Q: How can a small helical protein grip a surface where exposed hydrocarbon lies beside charged side chains and open loops? The target is a bacterial polymerase beta nucleotidyltransferase domain-containing protein.

Its sequence is: MIDTTQYSKQIVPILKRYSVPKAAFFGSVVDGKYVPGKSDIDILVQPADGMSLMDFIGLKQDIEDAIGTEVDLVSYNGMSKYIKDSILSNEQVFYETT

The starting minibinder, of 82 residues, is: MKTLSEQIIDLAKDIFGFNDDALDEINDVLEDFINAEPKYDLLIGVMSKARYLGKKPGTGGNVTPERMREFRRKLIALILAQ

Computed backbone of the complex, before any changes:
């Protein structure tokens, strides 16, 4: 089982800068099939109200720069209906504001 | 003149080589998201579908990480040009 705490410690400050209220890992990082250097880190986010496309692109880039590997950044509303149940059934929420 | 939806379909065909059935599946996603705000949902929805189609047999498509990065870059450019 991969310890995701090393990634979430670096990601949470960035989420706060972008006012993201919620984020989760999903995919290979959660199901134990993650291969460092070969797999992307899959991250779900709830975007802040008013977040632009440029903000979303910047968020992805800032996370990648911080953790040193590529991420697949997905919004909760932008998930394809064909994969939605699979993603939501094994998400691991690591940040959520109250 | 071409709509954003038609441009995205053309791009997907040009980069991945999807057949008409696979392009119809992308068009279904476009119907859900083309008028959505915020536009990152359109980006994510289309990218997610293309990735799914790359794993599905019979699409005619060749979906590789390199082509996905090219598609993402050009798709972003199309969206921002609106």
């Amino acid at each position: 089982m991969i310890d995701t705490t090393q990634y979430s410690k670096q990601i949470v400050p960035i989420l706060k800068r972008y006012s993201v209220p919620k984020a989760a890992f999903f995919g290979s990082v959660v199901d134990g099939k993650y291969v460092p250097g070969k797999s992307d880190i899959d991250i779900l986010v709830q975007p802040a109200d008013g977040m632009s496309l440029m903000d979303f692109i910047g968020l992805k880039q800032d996370i990648e720069d911080a953790i040193g590997t590529e991420v697949d950044l997905v919004s909760y509303n932008g998930m394809s209906k064909y994969i939605k149940d699979s993603i939501l059934s094994n998400e691991q929420v690591f940040y959520e504001t109250t | 003149m071409k709509t954003l939806s038609e441009q995205i379909i053309d791009l997907a065909k040009d980069i991945f080589g999807f057949n008409d059935d696979a392009l119809d599946e992308i068009n279904d996603v476009l119907e859900d998201f083309i008028n959505a705000e915020p536009k990152y949902d359109l980006l994510i929805g289309v990218m997610s579908k293309a990735r799914y189609l790359g794993k599905k047999p019979g699409t005619g498509g060749n979906v590789t990480p390199e082509r996905m990065r090219e598609f993402r870059r050009k798709l972003i450019a199309l969206i921002l040009a609106q």

A: It must cover nonpolar atoms while giving partners to the polar groups it takes from water. All structures and binding outcomes here are computer predictions, not measurements. Each mutant is made from, and compared with, the best binder so far, called the template.

Q: Do tryptophan in place of Lys49 and valine in place of Arg72 make a weaker binder?

A: Yes, weaker by prediction. In the template, Lys49 rests against the target's Tyr82 and Arg72 against its Lys60. The mutant has no reliable placement, and neither change can be blamed separately.

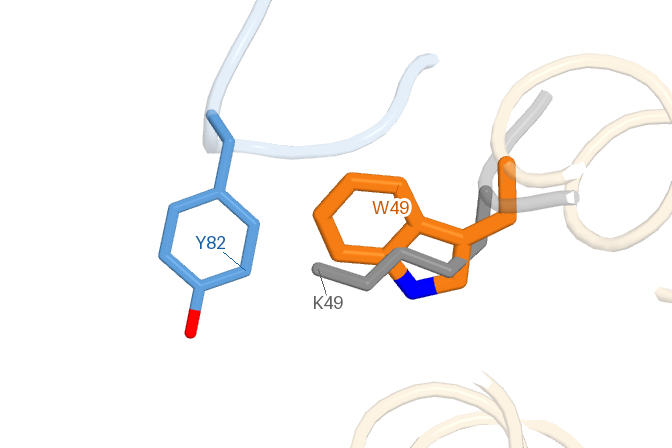
Tryptophan (orange) in place of Lys49 (gray), with target Tyr82 (blue). Only one of the repeated predictions is pictured each time, with dashes for its possible hydrogen bonds; the text goes by what most predictions agree on, which may be fewer bonds.

Q: Would methionine in place of Tyr40 be worth keeping?

A: No, predicted binding declines. Tyr40, on helix 3, nestles among target Pro47, Met51, Ser52, Leu53, Phe56 and Ser75. The mutant's position is uncertain, but a flexible chain probably fills this patch less well than a broad ring.

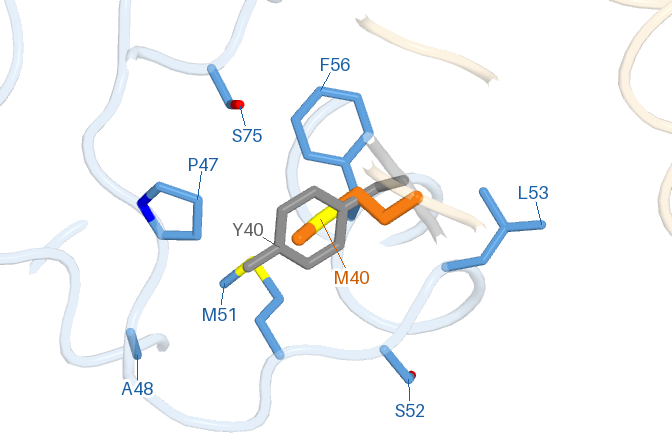
Methionine in place of Tyr40, with target Pro47, Met51, Leu53 and Phe56.

Q: Is serine in place of Leu80 expected to keep, gain or lose binding?

A: It is expected to lose binding. Leu80, on helix 4, covers target Leu53 and Met54. No dependable complex emerges with serine, which is presumably too small and polar for them.

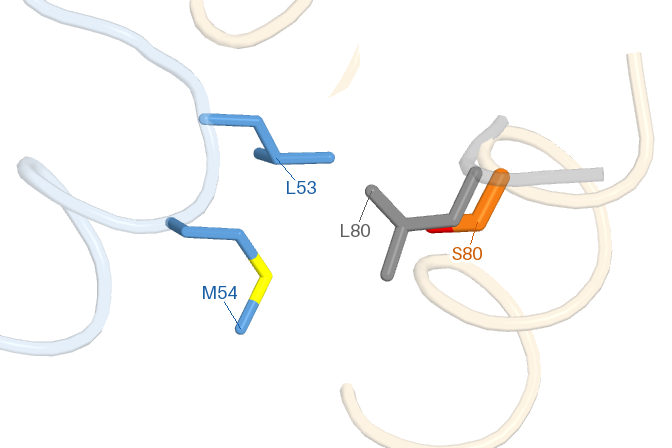
Serine in place of Leu80, with target Leu53 and Met54.

Q: Up, down or flat: binding with lysine in place of Arg51?

A: Far up in the prediction, and this becomes the template. From helix 3, arginine forms a salt bridge with target Asp72, while lysine pairs with Asp42 as well. Its compact charged tip may fit this acidic cluster better than arginine's wide, flat one.

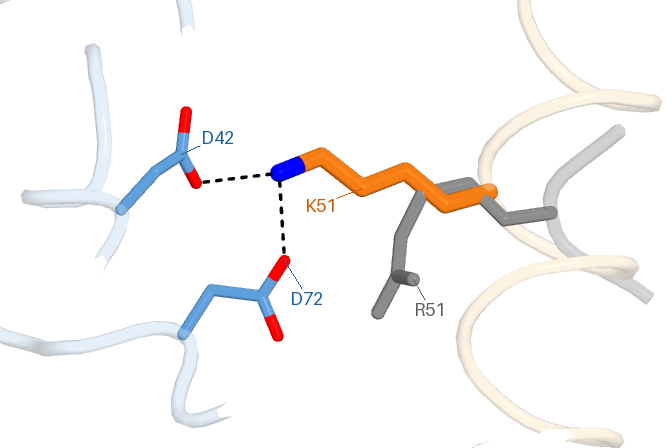
Lysine in place of Arg51, with target Asp42 and Asp72.

Q: Do glutamate in place of Asp41 and glutamine in place of Ile79 favour binding?

A: They strongly disfavour it in the model. Glutamate keeps the hydrogen bond to target Ser75 and contact with Asn77, but meets Gly78 through a backbone hydrogen bond without the earlier packing. Glutamine still touches target Leu53. Extra length at 41 or polarity at 79 could be responsible.

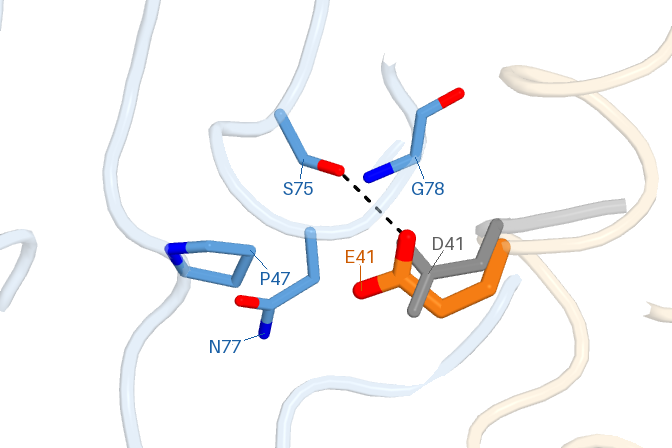
Glutamate in place of Asp41, with target Ser75, Asn77 and Gly78.

Q: Does histidine in place of Gly45 weaken the binder?

A: Yes, predicted binding is weaker. Glycine only grazes target Gly78, whereas histidine hydrogen-bonds to that backbone and touches Ser80. However, binder Phe33 and Asp41 lose packing against the same loop, suggesting that the added bulk displaces them.

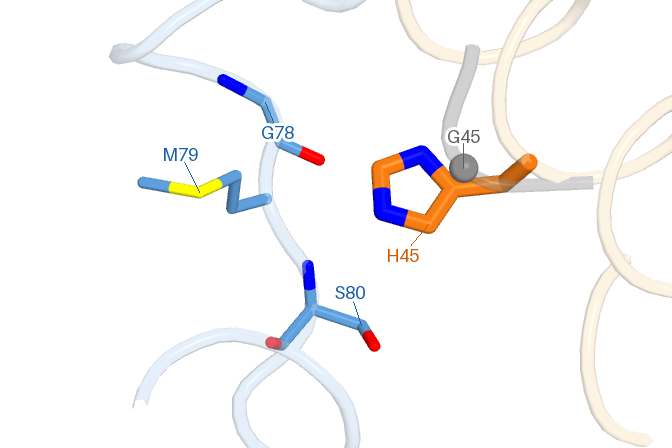
Histidine in place of Gly45, with target Gly78, Met79 and Ser80.

Q: Would serine in place of Phe33 be worth adopting?

A: Yes, modelled binding improves, so it joins the template. The ring's contact with target Gly78 goes, and serine finds no lasting partner. Its helix 2 neighbour Asp32 gains a salt bridge to target Lys81, which may explain the benefit.

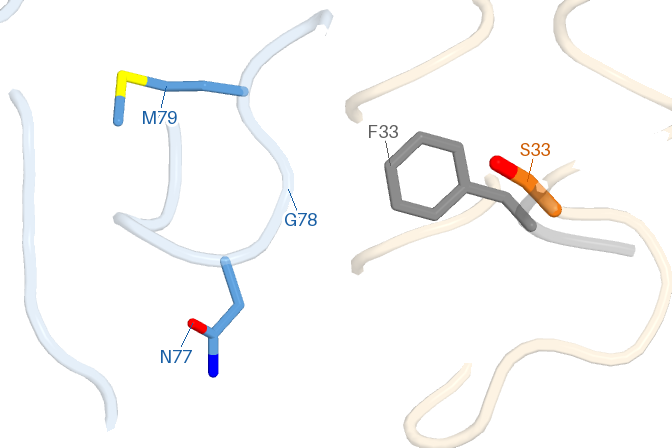
Serine in place of Phe33, with target Asn77, Gly78 and Met79.

Q: Should serine in place of Ile44 keep, gain or lose binding?

A: It is predicted to lose binding. Serine hydrogen-bonds to the backbone of target Ser75 but gives up Phe56. Binder Gly45 and Tyr52 gain contacts, while Lys39 leaves target Leu53. In this template, the lost packing seems to outweigh the gains.

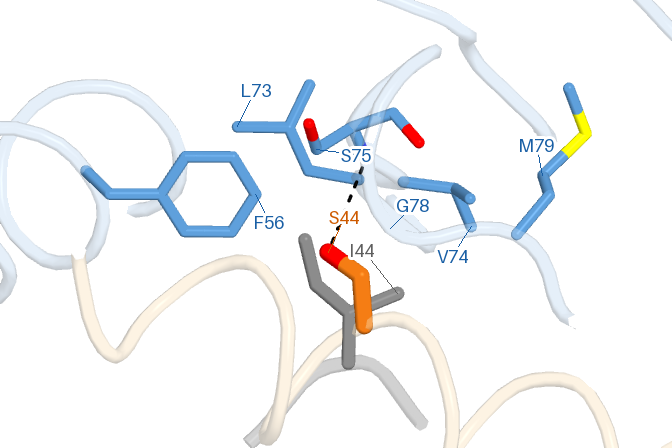
Serine in place of Ile44, with target Phe56, Val74, Ser75 and Gly78.

Q: Up, down or flat with aspartate in place of Arg72?

A: Far down, as computed. Arginine lies against target Lys60 despite their like charges, so an acid looks attractive. Yet aspartate makes no stable contact, and binder Asp32 loses its bridge to target Lys81. Arginine's reach may matter more than the repulsion.

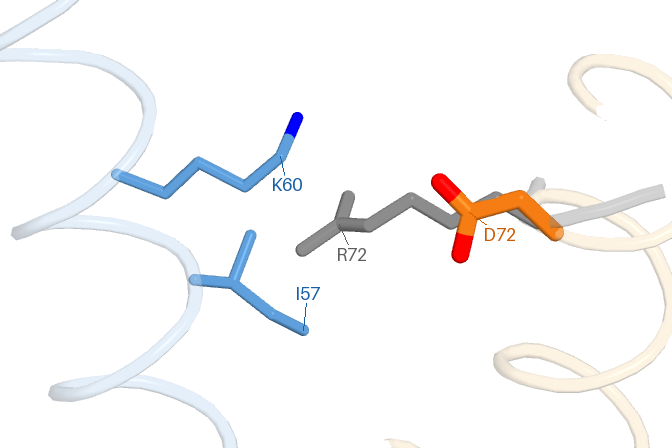
Aspartate in place of Arg72, with target Ile57 and Lys60.

Q: Does serine in place of Ile44, with arginine in place of Lys51, favour binding or disfavour it?

A: The pair heavily disfavours predicted binding. Serine again trades target Phe56 for the Ser75 backbone. Arginine bridges target Asp42 and Asp72 and touches Phe26, and hydrogen bonds appear elsewhere. These contacts do not explain the drop, and they suggest that reaching Asp42 is not lysine's whole advantage.

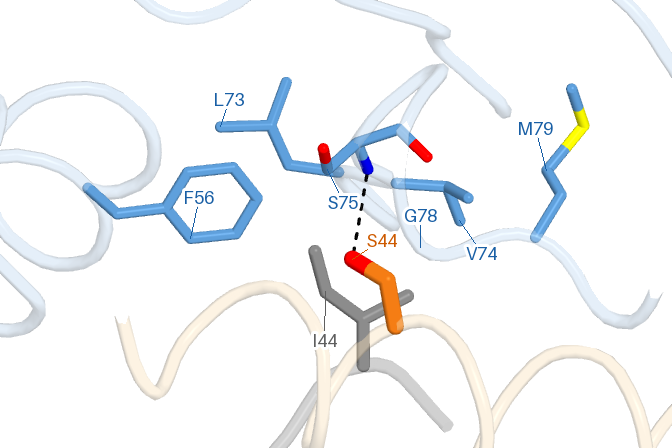
Serine in place of Ile44, with target Phe56, Val74, Ser75 and Gly78.

Q: Does the mutant with isoleucine in place of Arg72 retain less affinity than the template?

A: Yes, far less by prediction. It cannot be placed reliably on the target. A short, branched hydrocarbon apparently cannot substitute for arginine alongside target Lys60.

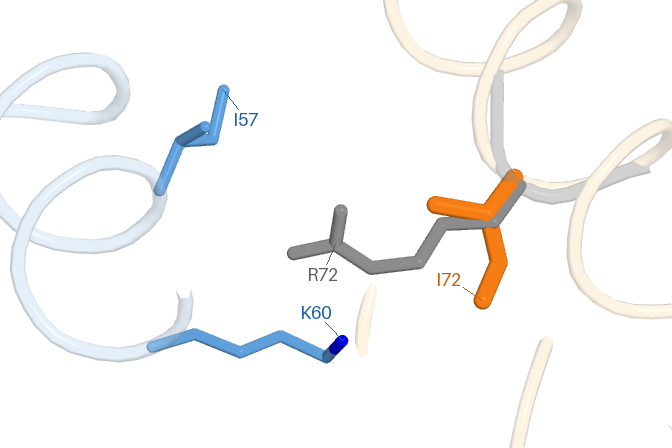
Isoleucine in place of Arg72, overlaid on the template's pose, with target Ile57 and Lys60.

Q: Does histidine in place of Lys49 make a weaker binder?

A: No, a stronger one in the model, and it becomes the template. Lysine by now only brushes target Tyr82, whereas histidine packs against it and hydrogen-bonds to Ser80. Binder Glu25 and Asp28 also engage Tyr82, and Asp28 bridges to target Lys81. That seems to outweigh binder Ile44 and Ile79 losing target Ser75 and Leu53, respectively.

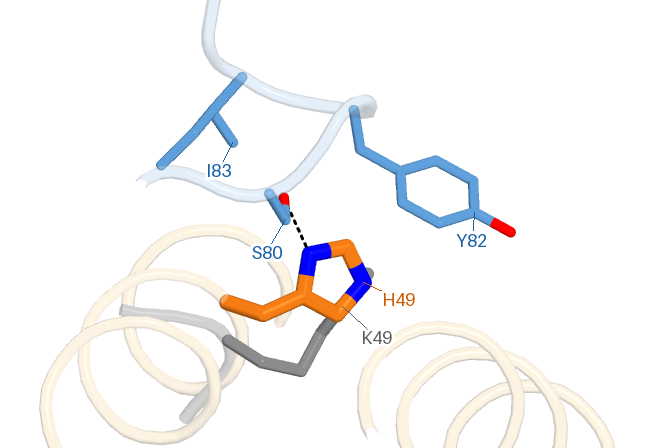
Histidine in place of Lys49, with target Ser80, Tyr82 and Ile83.

Q: Would glutamine in place of Glu25 be worth keeping?

A: Not especially; predicted binding barely moves, so the template stays. Both side chains lean on target Tyr82, a contact that appears not to need the charge.

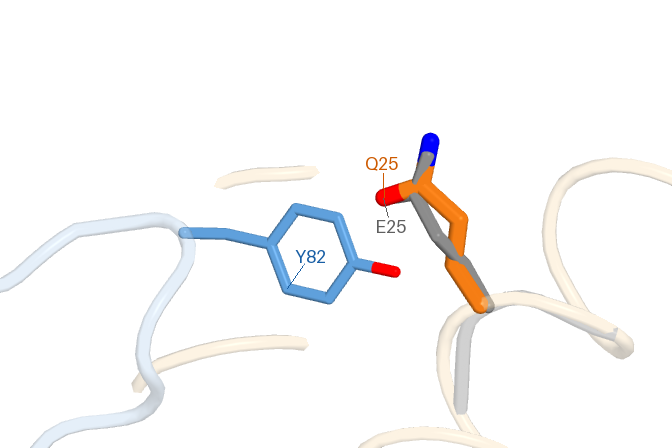
Glutamine in place of Glu25, with target Tyr82.

Q: With phenylalanine in place of Ser33 and serine in place of Ile44, is binding kept, gained or lost?

A: A gain is predicted, and both changes enter the template. Where Ser33 has no steady partner, the restored ring covers target Gly78, Met79 and Ser80. Ser44 gives up target Phe56 and Val74 but hydrogen-bonds to the backbone at Ser75 and Gly78. Each residue is the poorer choice in an earlier comparison, so they may depend on each other or on binder His49.

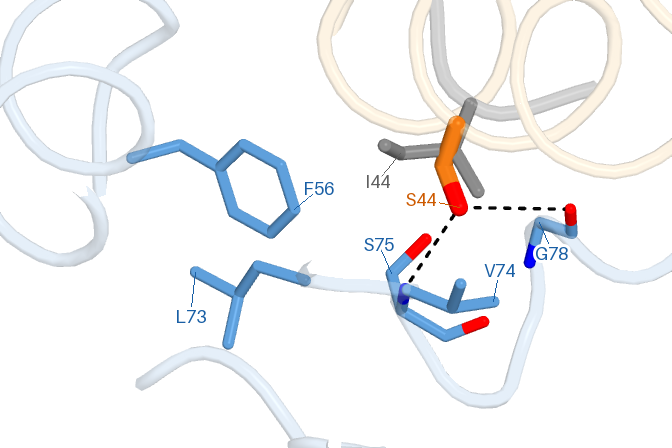
Serine in place of Ile44, with target Phe56, Val74, Ser75 and Gly78.

Q: Up, down or flat with lysine in place of Arg73?

A: Flat by prediction, so arginine stays. Neither residue holds a contact with the target from this helix 4 position.

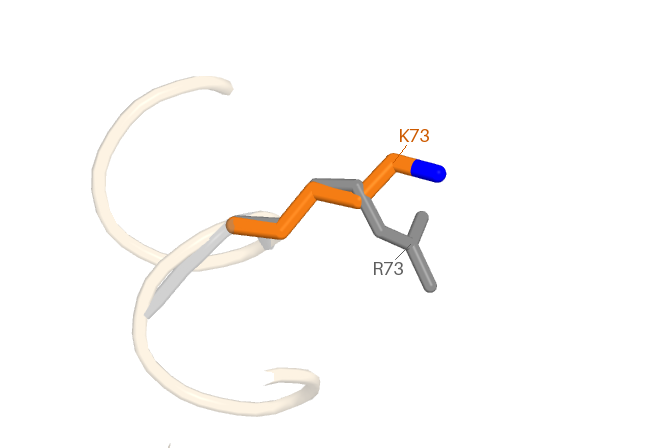
Lysine in place of Arg73, with no target residue near enough to show.

Q: Does lysine in place of Arg67 favour binding or disfavour it?

A: Neither, the model suggests, and the template stands. The charge is conserved, and neither side chain steadily engages the target.

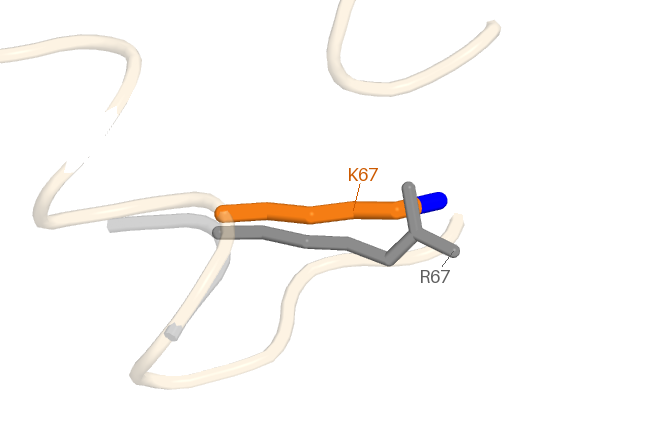
Lysine in place of Arg67, with no target residue near enough to show.

Q: Does phenylalanine in place of Glu25 leave less affinity than the template has?

A: Yes, less is predicted. The ring touches target Tyr82 as glutamate does, but binder Phe33 loses target Ser80. Its bulk perhaps disturbs how helix 2 sits against the loop.

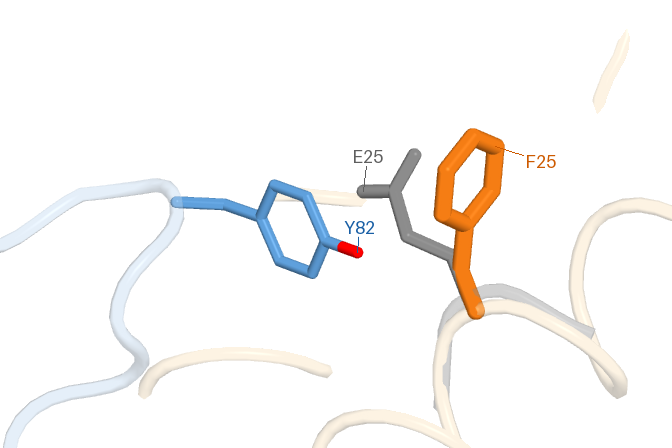
Phenylalanine in place of Glu25, with target Tyr82.

Q: Which design comes out best overall?

A: The one with serine in place of Ile44, histidine in place of Lys49 and lysine in place of Arg51. Its predicted binding is far better than the start's, and its interface is confidently modelled.

Its sequence is: MKTLSEQIIDLAKDIFGFNDDALDEINDVLEDFINAEPKYDLLSGVMSHAKYLGKKPGTGGNVTPERMREFRRKLIALILAQ

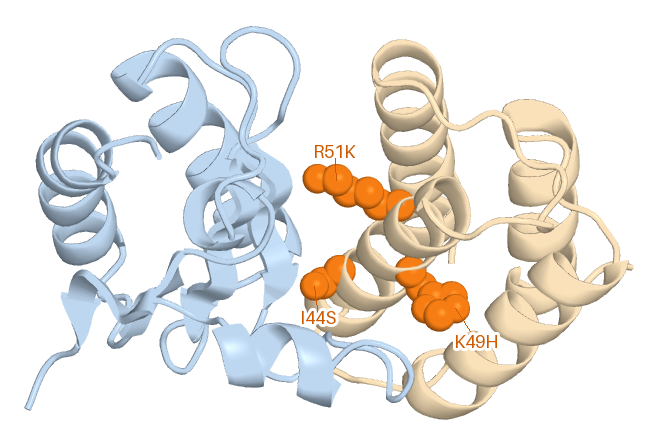
The final complex, with the target pale blue, the binder pale orange and side chains that differ from the start as orange spheres.

Q: What does this target want from a binder?

A: The predictions favour an aromatic ring at binder position 40 and a hydrophobic residue at 80, covering the patch around target Leu53. They favour lysine at 51, which finally pairs with target Asp40, Asp42 and Asp72.

Along the target's stretch from Ser75 to Tyr82, they favour binder Asp41 and His49 for hydrogen bonds and Gly45 for a close approach, with Asp28 and Asp32 meeting target Lys81. Binder Ser44 is favoured only in the company of Phe33 and His49. Position 25 accepts glutamate or glutamine, and 67 and 73 accept lysine.

They argue against bulky rings at 25 or 45, and against shortening Arg72 merely because it faces a like charge.